The binder covers a mixed surface on an aspartyl protease from Chloroflexota: exposed β-strands, the edge of a neighbouring helix, and a leucine-rich stretch near the end of the target chain. Every structure and every effect on binding described here comes from computational prediction, not from experiment.

Target sequence: MGVTYARGSITGKSGSRPYEFLVDTGATWLSIPPADIGVLELEALGRNAPITTPNGVFYLPLYRADGVLEGVPFSTYLVEAYIPIVGYRLLQDLGFVVDVLEERIALRTEWLGNLP

Starting binder: MEEIEEVKEEIKELIKKLFKKNPKLAAAFYYMVSKLYEANKNGDLDEYLYSMYNFFASYVKKNIDKFDEETKKIVKEILSLLIKLLSLLRNQ

Here is the predicted structure of the unmutated complex.
Amino acid sequence: MGVTYARGSITGKSGSRPYEFLVDTGATWLSIPPADIGVLELEALGRNAPITTPNGVFYLPLYRADGVLEGVPFSTYLVEAYIPIVGYRLLQDLGFVVDVLEERIALRTEWLGNLP
Amino acid sequence: MEEIEEVKEEIKELIKKLFKKNPKLAAAFYYMVSKLYEANKNGDLDEYLYSMYNFFASYVKKNIDKFDEETKKIVKEILSLLIKLLSLLRNQ
């Protein structure tokens, strides 16, 4: 049983960059390395995201990002992390499920009709 | 208020039709509608939602030649209704 990755890209003011995101449903946020945030010139939101750990809560700045995840376009917020990660919030928002056996993410085969 | 719900339901039906032909694009529009509604509840409708709409409209424009004619019609109608919905929500 291996680790699941998902392919995508992030677009900022200064261009786009492809990523292989670690799929981590234990993480809340989409993330990319801080150096990449600078290179892409992502817009800082001026707000912080709470990051809950077993040892407490710490805060990281939120950035606005446009992108694509496995062919699905999105516009969301992300935080920095040492590697690219896609967390549960974006997966849930786009309707992806994680197939650990096949080591990939896939859209649900059901209608995505529970709009609020 | 009644017009908002009518537009929302119309978009929903179009997304259902789109899902049968292009599930990934339907997921993207479902995502945008969900974020619009969430932002409306939180009173955060301005810059973010128009920026998101512009990104999706641009994405569609760049990829329009890859869609069949039925998909093109559905997608154009969804985008038209989304901008209408944004306008209605901003004015309520």

The binder is a 92-residue helical miniprotein. Its second helix crosses the middle of the site, its third lies along the target strands that carry R64, D66 and P73 to Y77, and its first reaches target L112 and L115. Each mutant is built on the current lead, initially the starting binder, and compared with it. Mutations always refer to binder residues.

## Mutant 1: A28E, Y31V

With A28E and Y31V, predicted binding is sharply reduced. In the lead, A28 rests against target P73, while Y31 spans target F74, S75, D93 and L94 and hydrogen-bonds to the S75 backbone. The mutant cannot be placed reliably on the target. Valine lacks tyrosine's reach and hydroxyl, and glutamate brings a charge to a nonpolar contact, so either could be responsible.

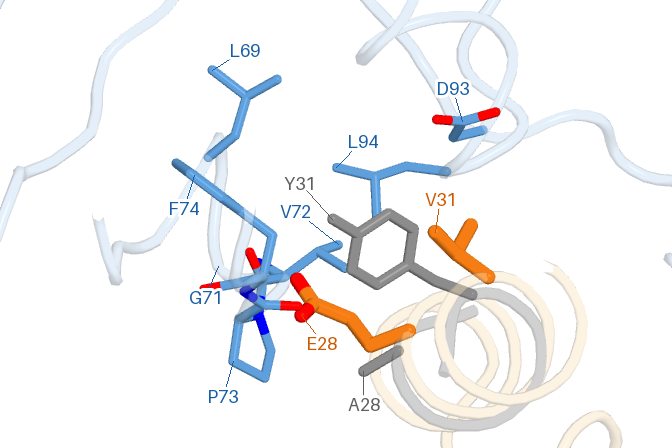
Y31V and A28E, laid onto the earlier design's pose near target P73, F74, D93 and L94, with old side chains in gray, new ones in orange and target residues in blue. In every panel, a dashed line is a polar contact in that particular model; the text goes by what most predictions agree on, which may be fewer bonds.

## Mutant 2: K16M, E47D

K16M and E47D leave predicted binding essentially unchanged. K16 has no lasting contact with the target, whereas methionine reaches target L112, a natural partner for a nonpolar chain. Position 47 stays out of contact with either acid. The extra contact brings no evident gain, and neither mutation is kept.

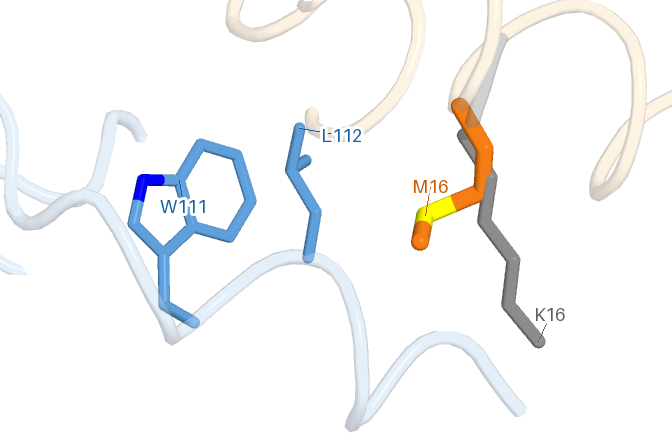
K16M beside target W111 and L112.

## Mutant 3: K12L, Y31W, E47Q

The combination K12L, Y31W and E47Q makes the modelled interface deteriorate severely. No dependable binding mode emerges. In the lead, K12 lies against target L115 and E47 is free. Tryptophan keeps position 31 aromatic but is bulkier and lacks the hydroxyl, so it may fit poorly between target strand and helix, though the other mutations could contribute.

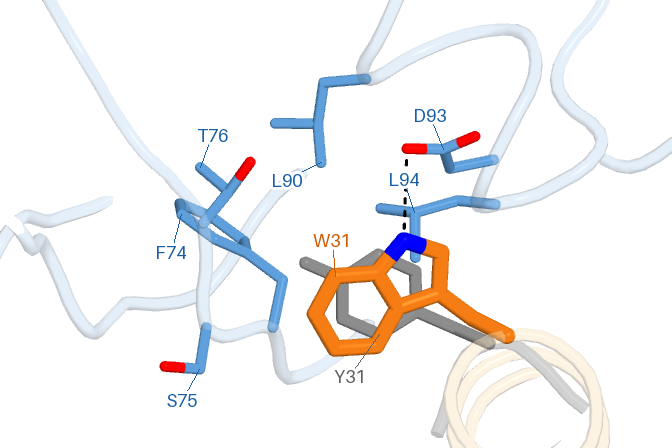
Y31W among target F74, S75, D93 and L94.

## Mutant 4: K24F, Y37F

When K24F is paired with Y37F, predicted affinity decreases steeply. The lead's K24 runs along target E70, G71, V72 and L107 and hydrogen-bonds to the E70 backbone, while Y37 touches target P116. The mutant's position is too uncertain to read contacts from. Phenylalanine cannot supply lysine's hydrogen bond or flexibility, which makes K24F the likelier cause, although it is not tested alone.

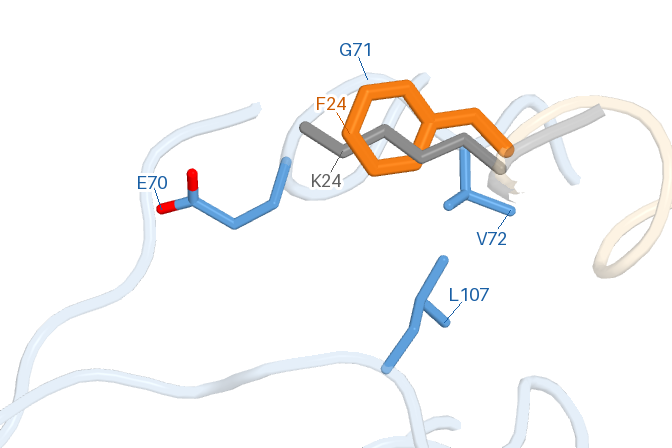
K24F with target E70, G71, V72 and L107.

## Mutant 5: F55M

F55M on its own greatly reduces predicted binding. F55 in the third helix covers target D66, P73 and F74, and with methionine there the complex has no trustworthy arrangement. Both residues are hydrophobic, so the likely requirement is shape: a flat, rigid ring can cover this strand surface in a way that a flexible chain cannot.

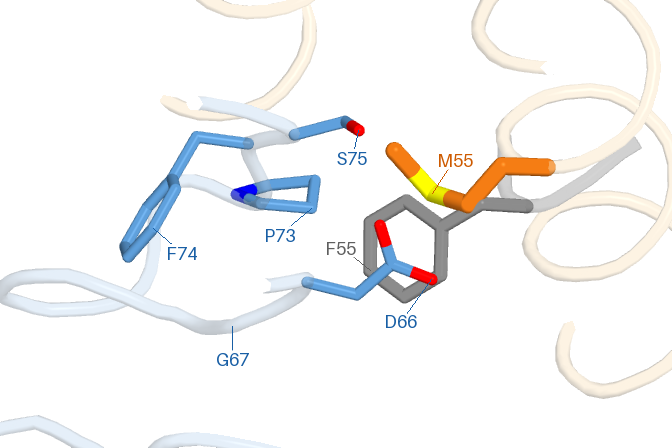
F55M next to target D66, P73 and F74.

## Mutant 6: F19L, A27P, Y30R

Predicted affinity decreases drastically with F19L, A27P and Y30R. In the lead, F19 meets target T109, E110 and L112, A27 meets target L107, and Y30 meets target L112 and L115. The mutant finds no convincing position. Proline may distort the second helix, but the smaller leucine and the charged arginine could also disturb this largely nonpolar patch.

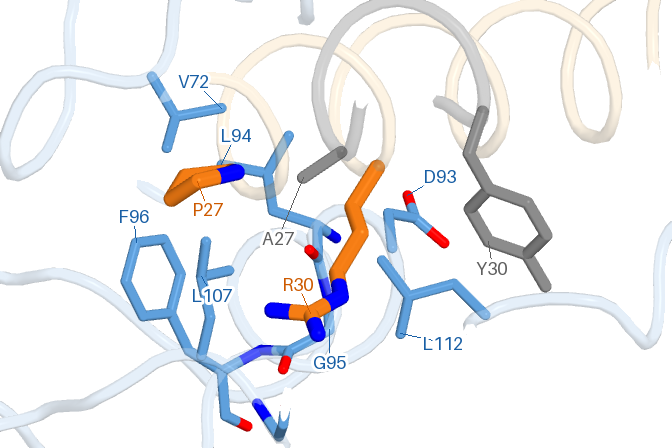
Y30R and A27P, laid onto the earlier design's pose near target L94, L107 and L112.

## Mutant 7: K12Y, K16H, S51T

K12Y, K16H and S51T together cause the modelled interface to deteriorate badly. Of the original residues, only K12 makes a firm contact, with target L115. K16 is free and S51 just grazes target R64. The mutant's placement is unreliable, and these sparse contacts do not explain so large a loss.

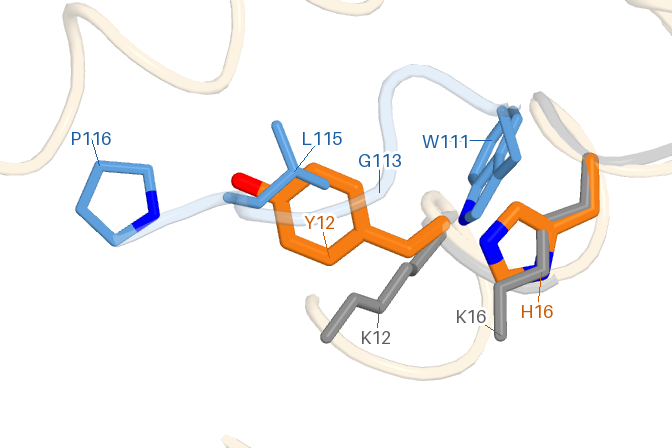
K12Y and K16H, laid onto the earlier design's pose near target W111, L115 and P116.

## Mutant 8: Y31W, E47S

For Y31W with E47S, predicted binding is heavily reduced. As in mutant 3, no reliable complex forms. E47 makes no persistent contact in the lead, so suspicion falls on the shared tryptophan, which probably cannot reproduce tyrosine's fit against target F74 and L94 and its bond to the target S75 backbone.

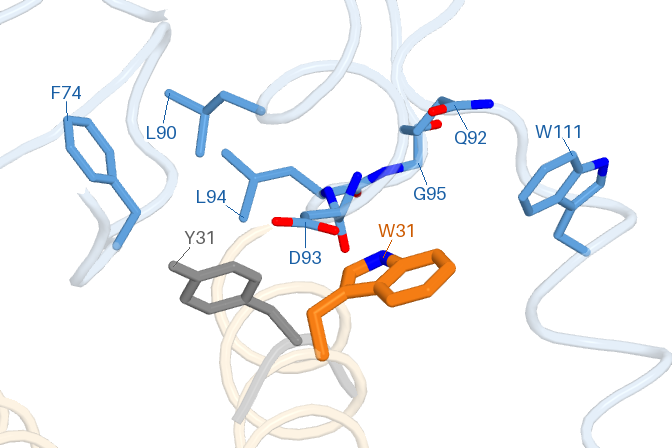
Y31W near target F74, D93, L94 and W111.

## Mutant 9: Y30Q, Y48N

With Y30Q and Y48N, the modelled interface improves. Y30 lies against target L112 and L115, whereas glutamine meets W111 and L115. Y48 covers target R64 and Y77 and hydrogen-bonds to the S75 backbone, but asparagine only brushes R64 and Y77. Binder F19 also loses touch with target T109 and L112.

These mostly lost contacts do not account for the gain. Smaller polar side chains may let the helices settle more comfortably, but neither mutation can be credited separately. Both are carried forward in the new lead.

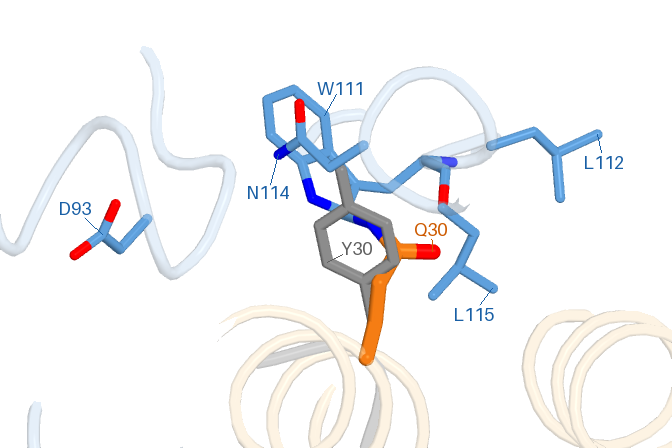
Y30Q beside target W111, L112 and L115.

## Mutant 10: A28M, Q30I, Y31R

A28M, Q30I and Y31R bring a large decrease in predicted affinity. They alter three second-helix residues, which in the lead face target P73, the W111/L115 pair and the F74/L94 patch, respectively. The mutant has no well-defined position. Methionine may crowd the proline, isoleucine removes a polar group, and arginine is a poor substitute for an aromatic ring, but their effects cannot be separated.

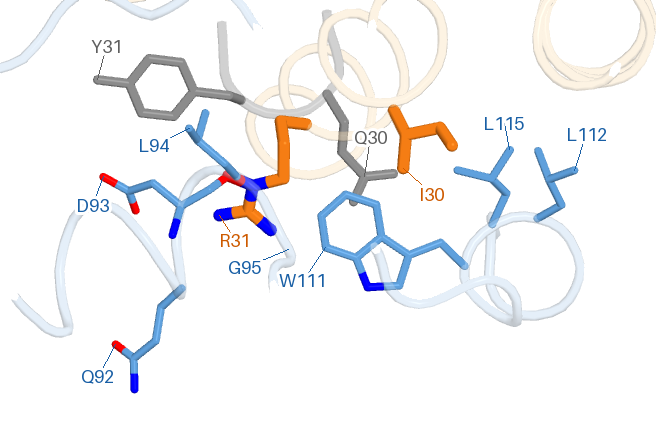
Y31R and Q30I near target D93, L94, W111 and L115.

## Mutant 11: Y31T, N48E

Predicted binding is reduced by Y31T and N48E. Threonine still touches target D93 and L94 and hydrogen-bonds to the D93 backbone, but loses tyrosine's contacts with F74 and S75. Glutamate trades light contact with target R64 and Y77 for contact with L45 and a salt bridge to R47. Binder F55 gains target S75, while binder F56 leaves target P73. The new polar bonds apparently fail to make up for a residue 31 too short to link strand and helix.

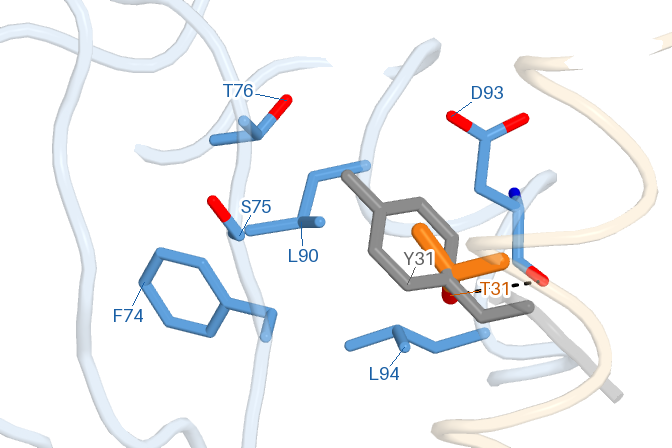
Y31T among target F74, S75, D93 and L94.

## Mutant 12: Y31N, Y59M

The modelled interface deteriorates markedly with Y31N and Y59M. Asparagine keeps contact with target F74 and L94 and a hydrogen bond to the S75 backbone, and its own backbone bonds to that of D93. Methionine, like Y59, touches target P73. Binder Q30 and K35 gain hydrogen bonds to the target D93 backbone and to target T76, respectively.

However, binder F55 loses target P73 and F74, and binder F56 loses P73. This suggests that extra hydrogen bonds cannot replace aromatic cover of the strand, whichever mutation causes the shift.

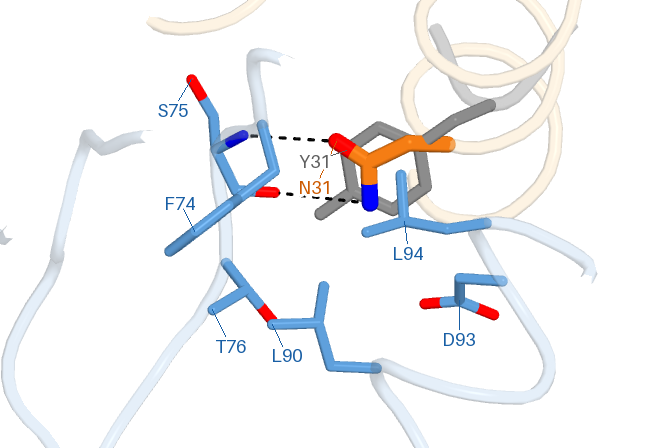
Y31N with target F74, S75, D93 and L94.

## Mutant 13: K24E, Y31R, K35E

Under K24E, Y31R and K35E, predicted affinity decreases strongly. No credible complex is obtained. The lead's K24 bonds to the target E70 backbone, and K35 forms a salt bridge with target D93 despite the like charge of target R89 nearby. The glutamates would face acidic residues without either bond, and the Y31 ring is gone too, so all three are plausible causes.

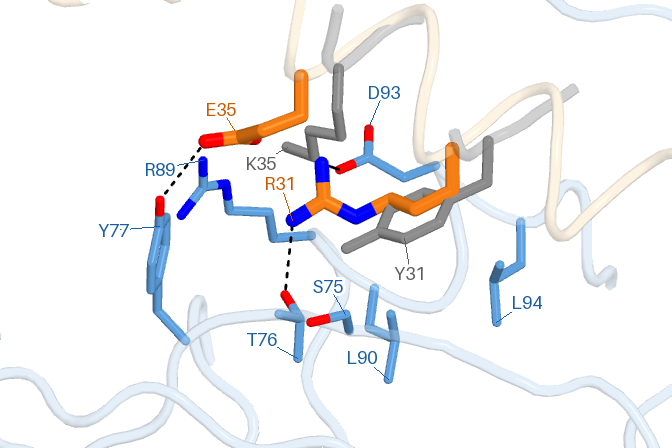
Y31R and K35E near target S75, R89, D93 and L94.

## Mutant 14: S51H

Predicted affinity increases with the single mutation S51H. Serine hardly reaches target R64, whereas histidine lies against R64 and D66 and hydrogen-bonds to D66. Binder F55 also picks up target S75. The imidazole seems to have both the length and the polarity for this charged pair on the strands. S51H joins the current lead.

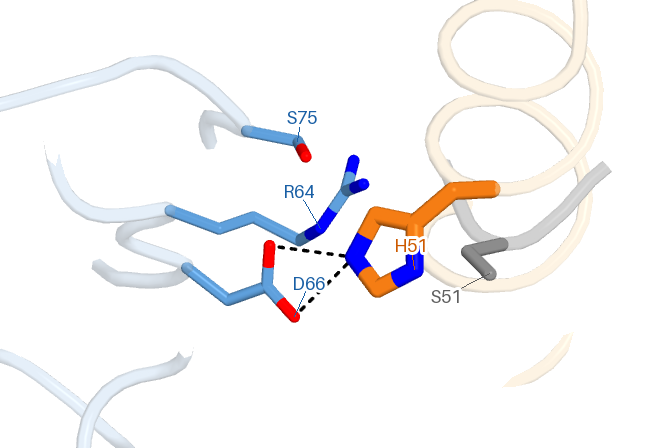
S51H beside target R64, D66 and S75.

## Mutant 15: S34N, F56Y, K76A

S34N, F56Y and K76A give improved predicted binding. Tyrosine retains phenylalanine's contacts with target P73 and F74 and adds a hydrogen bond to the P73 backbone. Position 34 only skims target L115 before and after, and position 76, in the fourth helix, stays away from the target. The new hydroxyl is the most evident explanation, though it is not isolated. All three mutations enter the lead.

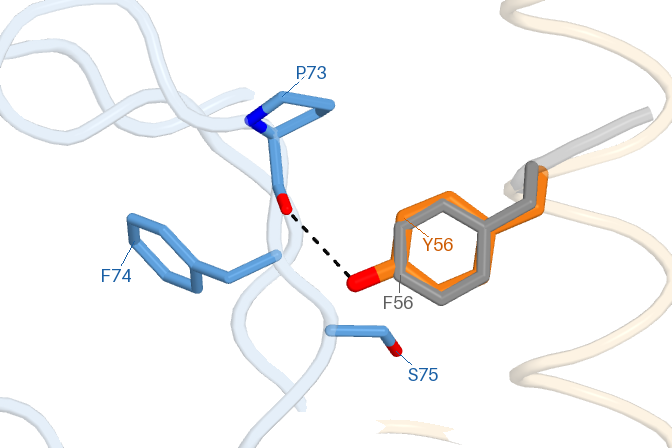
F56Y against target P73, F74 and S75.

## Mutant 16: A27V, Y56F

A27V with Y56F makes the modelled interface deteriorate. Valine adds target L94 to alanine's contact with L107. Phenylalanine stays on target P73 and F74 but loses the backbone hydrogen bond. Binder K12 and Y37 also part from target L115 and P116, respectively. The missing bond may explain the decline, or the bulkier valine may nudge the binder away from the target's tail.

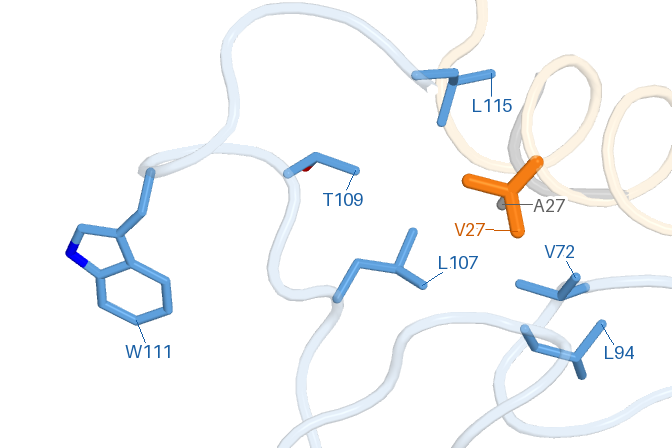
A27V near target V72, L94 and L107.

## Mutant 17: A28G

After A28G, predicted binding is about unchanged. Alanine sits against target P73, while glycine makes only glancing contact with V72 and P73. Binder A27 gains target V72 and binder Y31 bonds to target T76, but binder N48 loses a hydrogen bond it has by now formed with target Y77. The methyl group appears dispensable, and with nothing gained the lead keeps alanine.

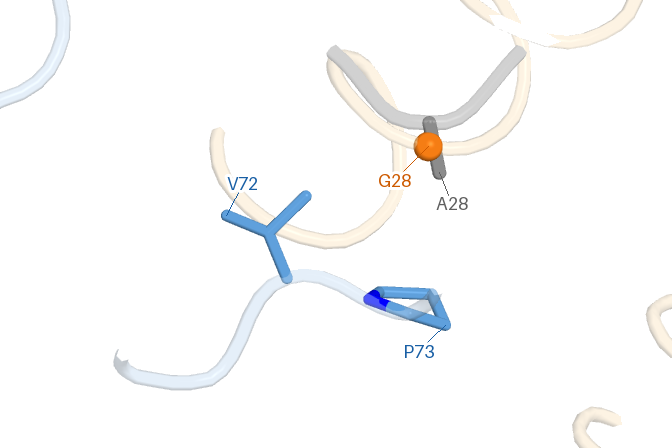
A28G beside target V72 and P73.

## Mutant 18: L14A, Y56F, S87E

With L14A, Y56F and S87E, predicted affinity decreases. Positions 14 and 87 have no sustained target contact in either form. Phenylalanine again keeps target P73 and F74 but gives up the bond to the P73 backbone. This repeat supports a role for the Y56 hydroxyl, although the other mutations could act through the binder's fold. None is kept.

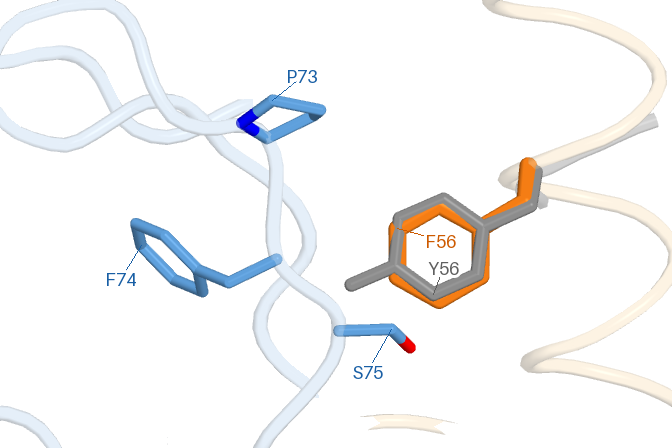
Y56F with target P73, F74 and S75.

## Final design and target preferences

The best design overall is mutant 15, which carries Y30Q, S34N, Y48N, S51H, F56Y and K76A. Its interface is modelled with confidence, and its predicted binding is greatly improved over the start.

Final binder: MEEIEEVKEEIKELIKKLFKKNPKLAAAFQYMVNKLYEANKNGDLDENLYHMYNFYASYVKKNIDKFDEETKKIVAEILSLLIKLLSLLRNQ

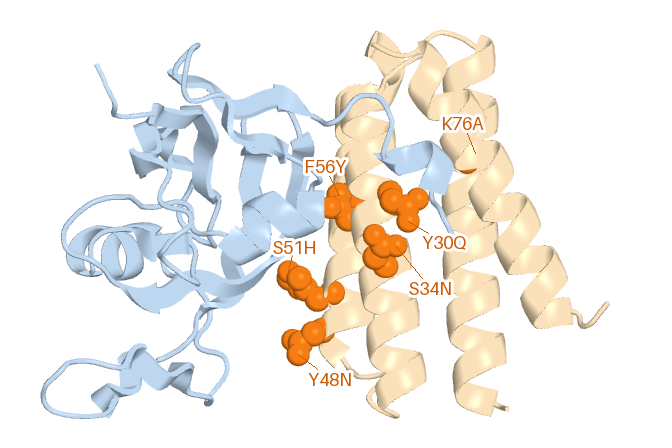
The whole final complex, with the target in pale blue, the binder in pale orange and side chains that differ from the start as orange spheres.

The predictions favor aromatic cover of target P73 to S75. Binder F55 needs its ring, and Y59 adds contact with P73. Tyrosine is preferred at 56, apparently for its bond to the P73 backbone, and at 31, where it links the strand to target D93 and L94. Every mutant replacing Y31 fares worse, though each also carries other mutations.

Around this centre, the predictions favor polar side chains: histidine at 51 for target R64 and D66 and, as a pair, glutamine at 30 against target W111, L112 and L115 and asparagine at 48, which ends up hydrogen-bonded to target R64 and Y77. On less direct evidence, they favor keeping lysines at 24 and 35 for target E70 and D93, and small residues at 27 and 28. The changes to avoid are methionine at 55, substitutes for Y31, proline in the second helix, acids facing the target's acids, and new polar bonds that come at the cost of ring contacts with target P73 and F74.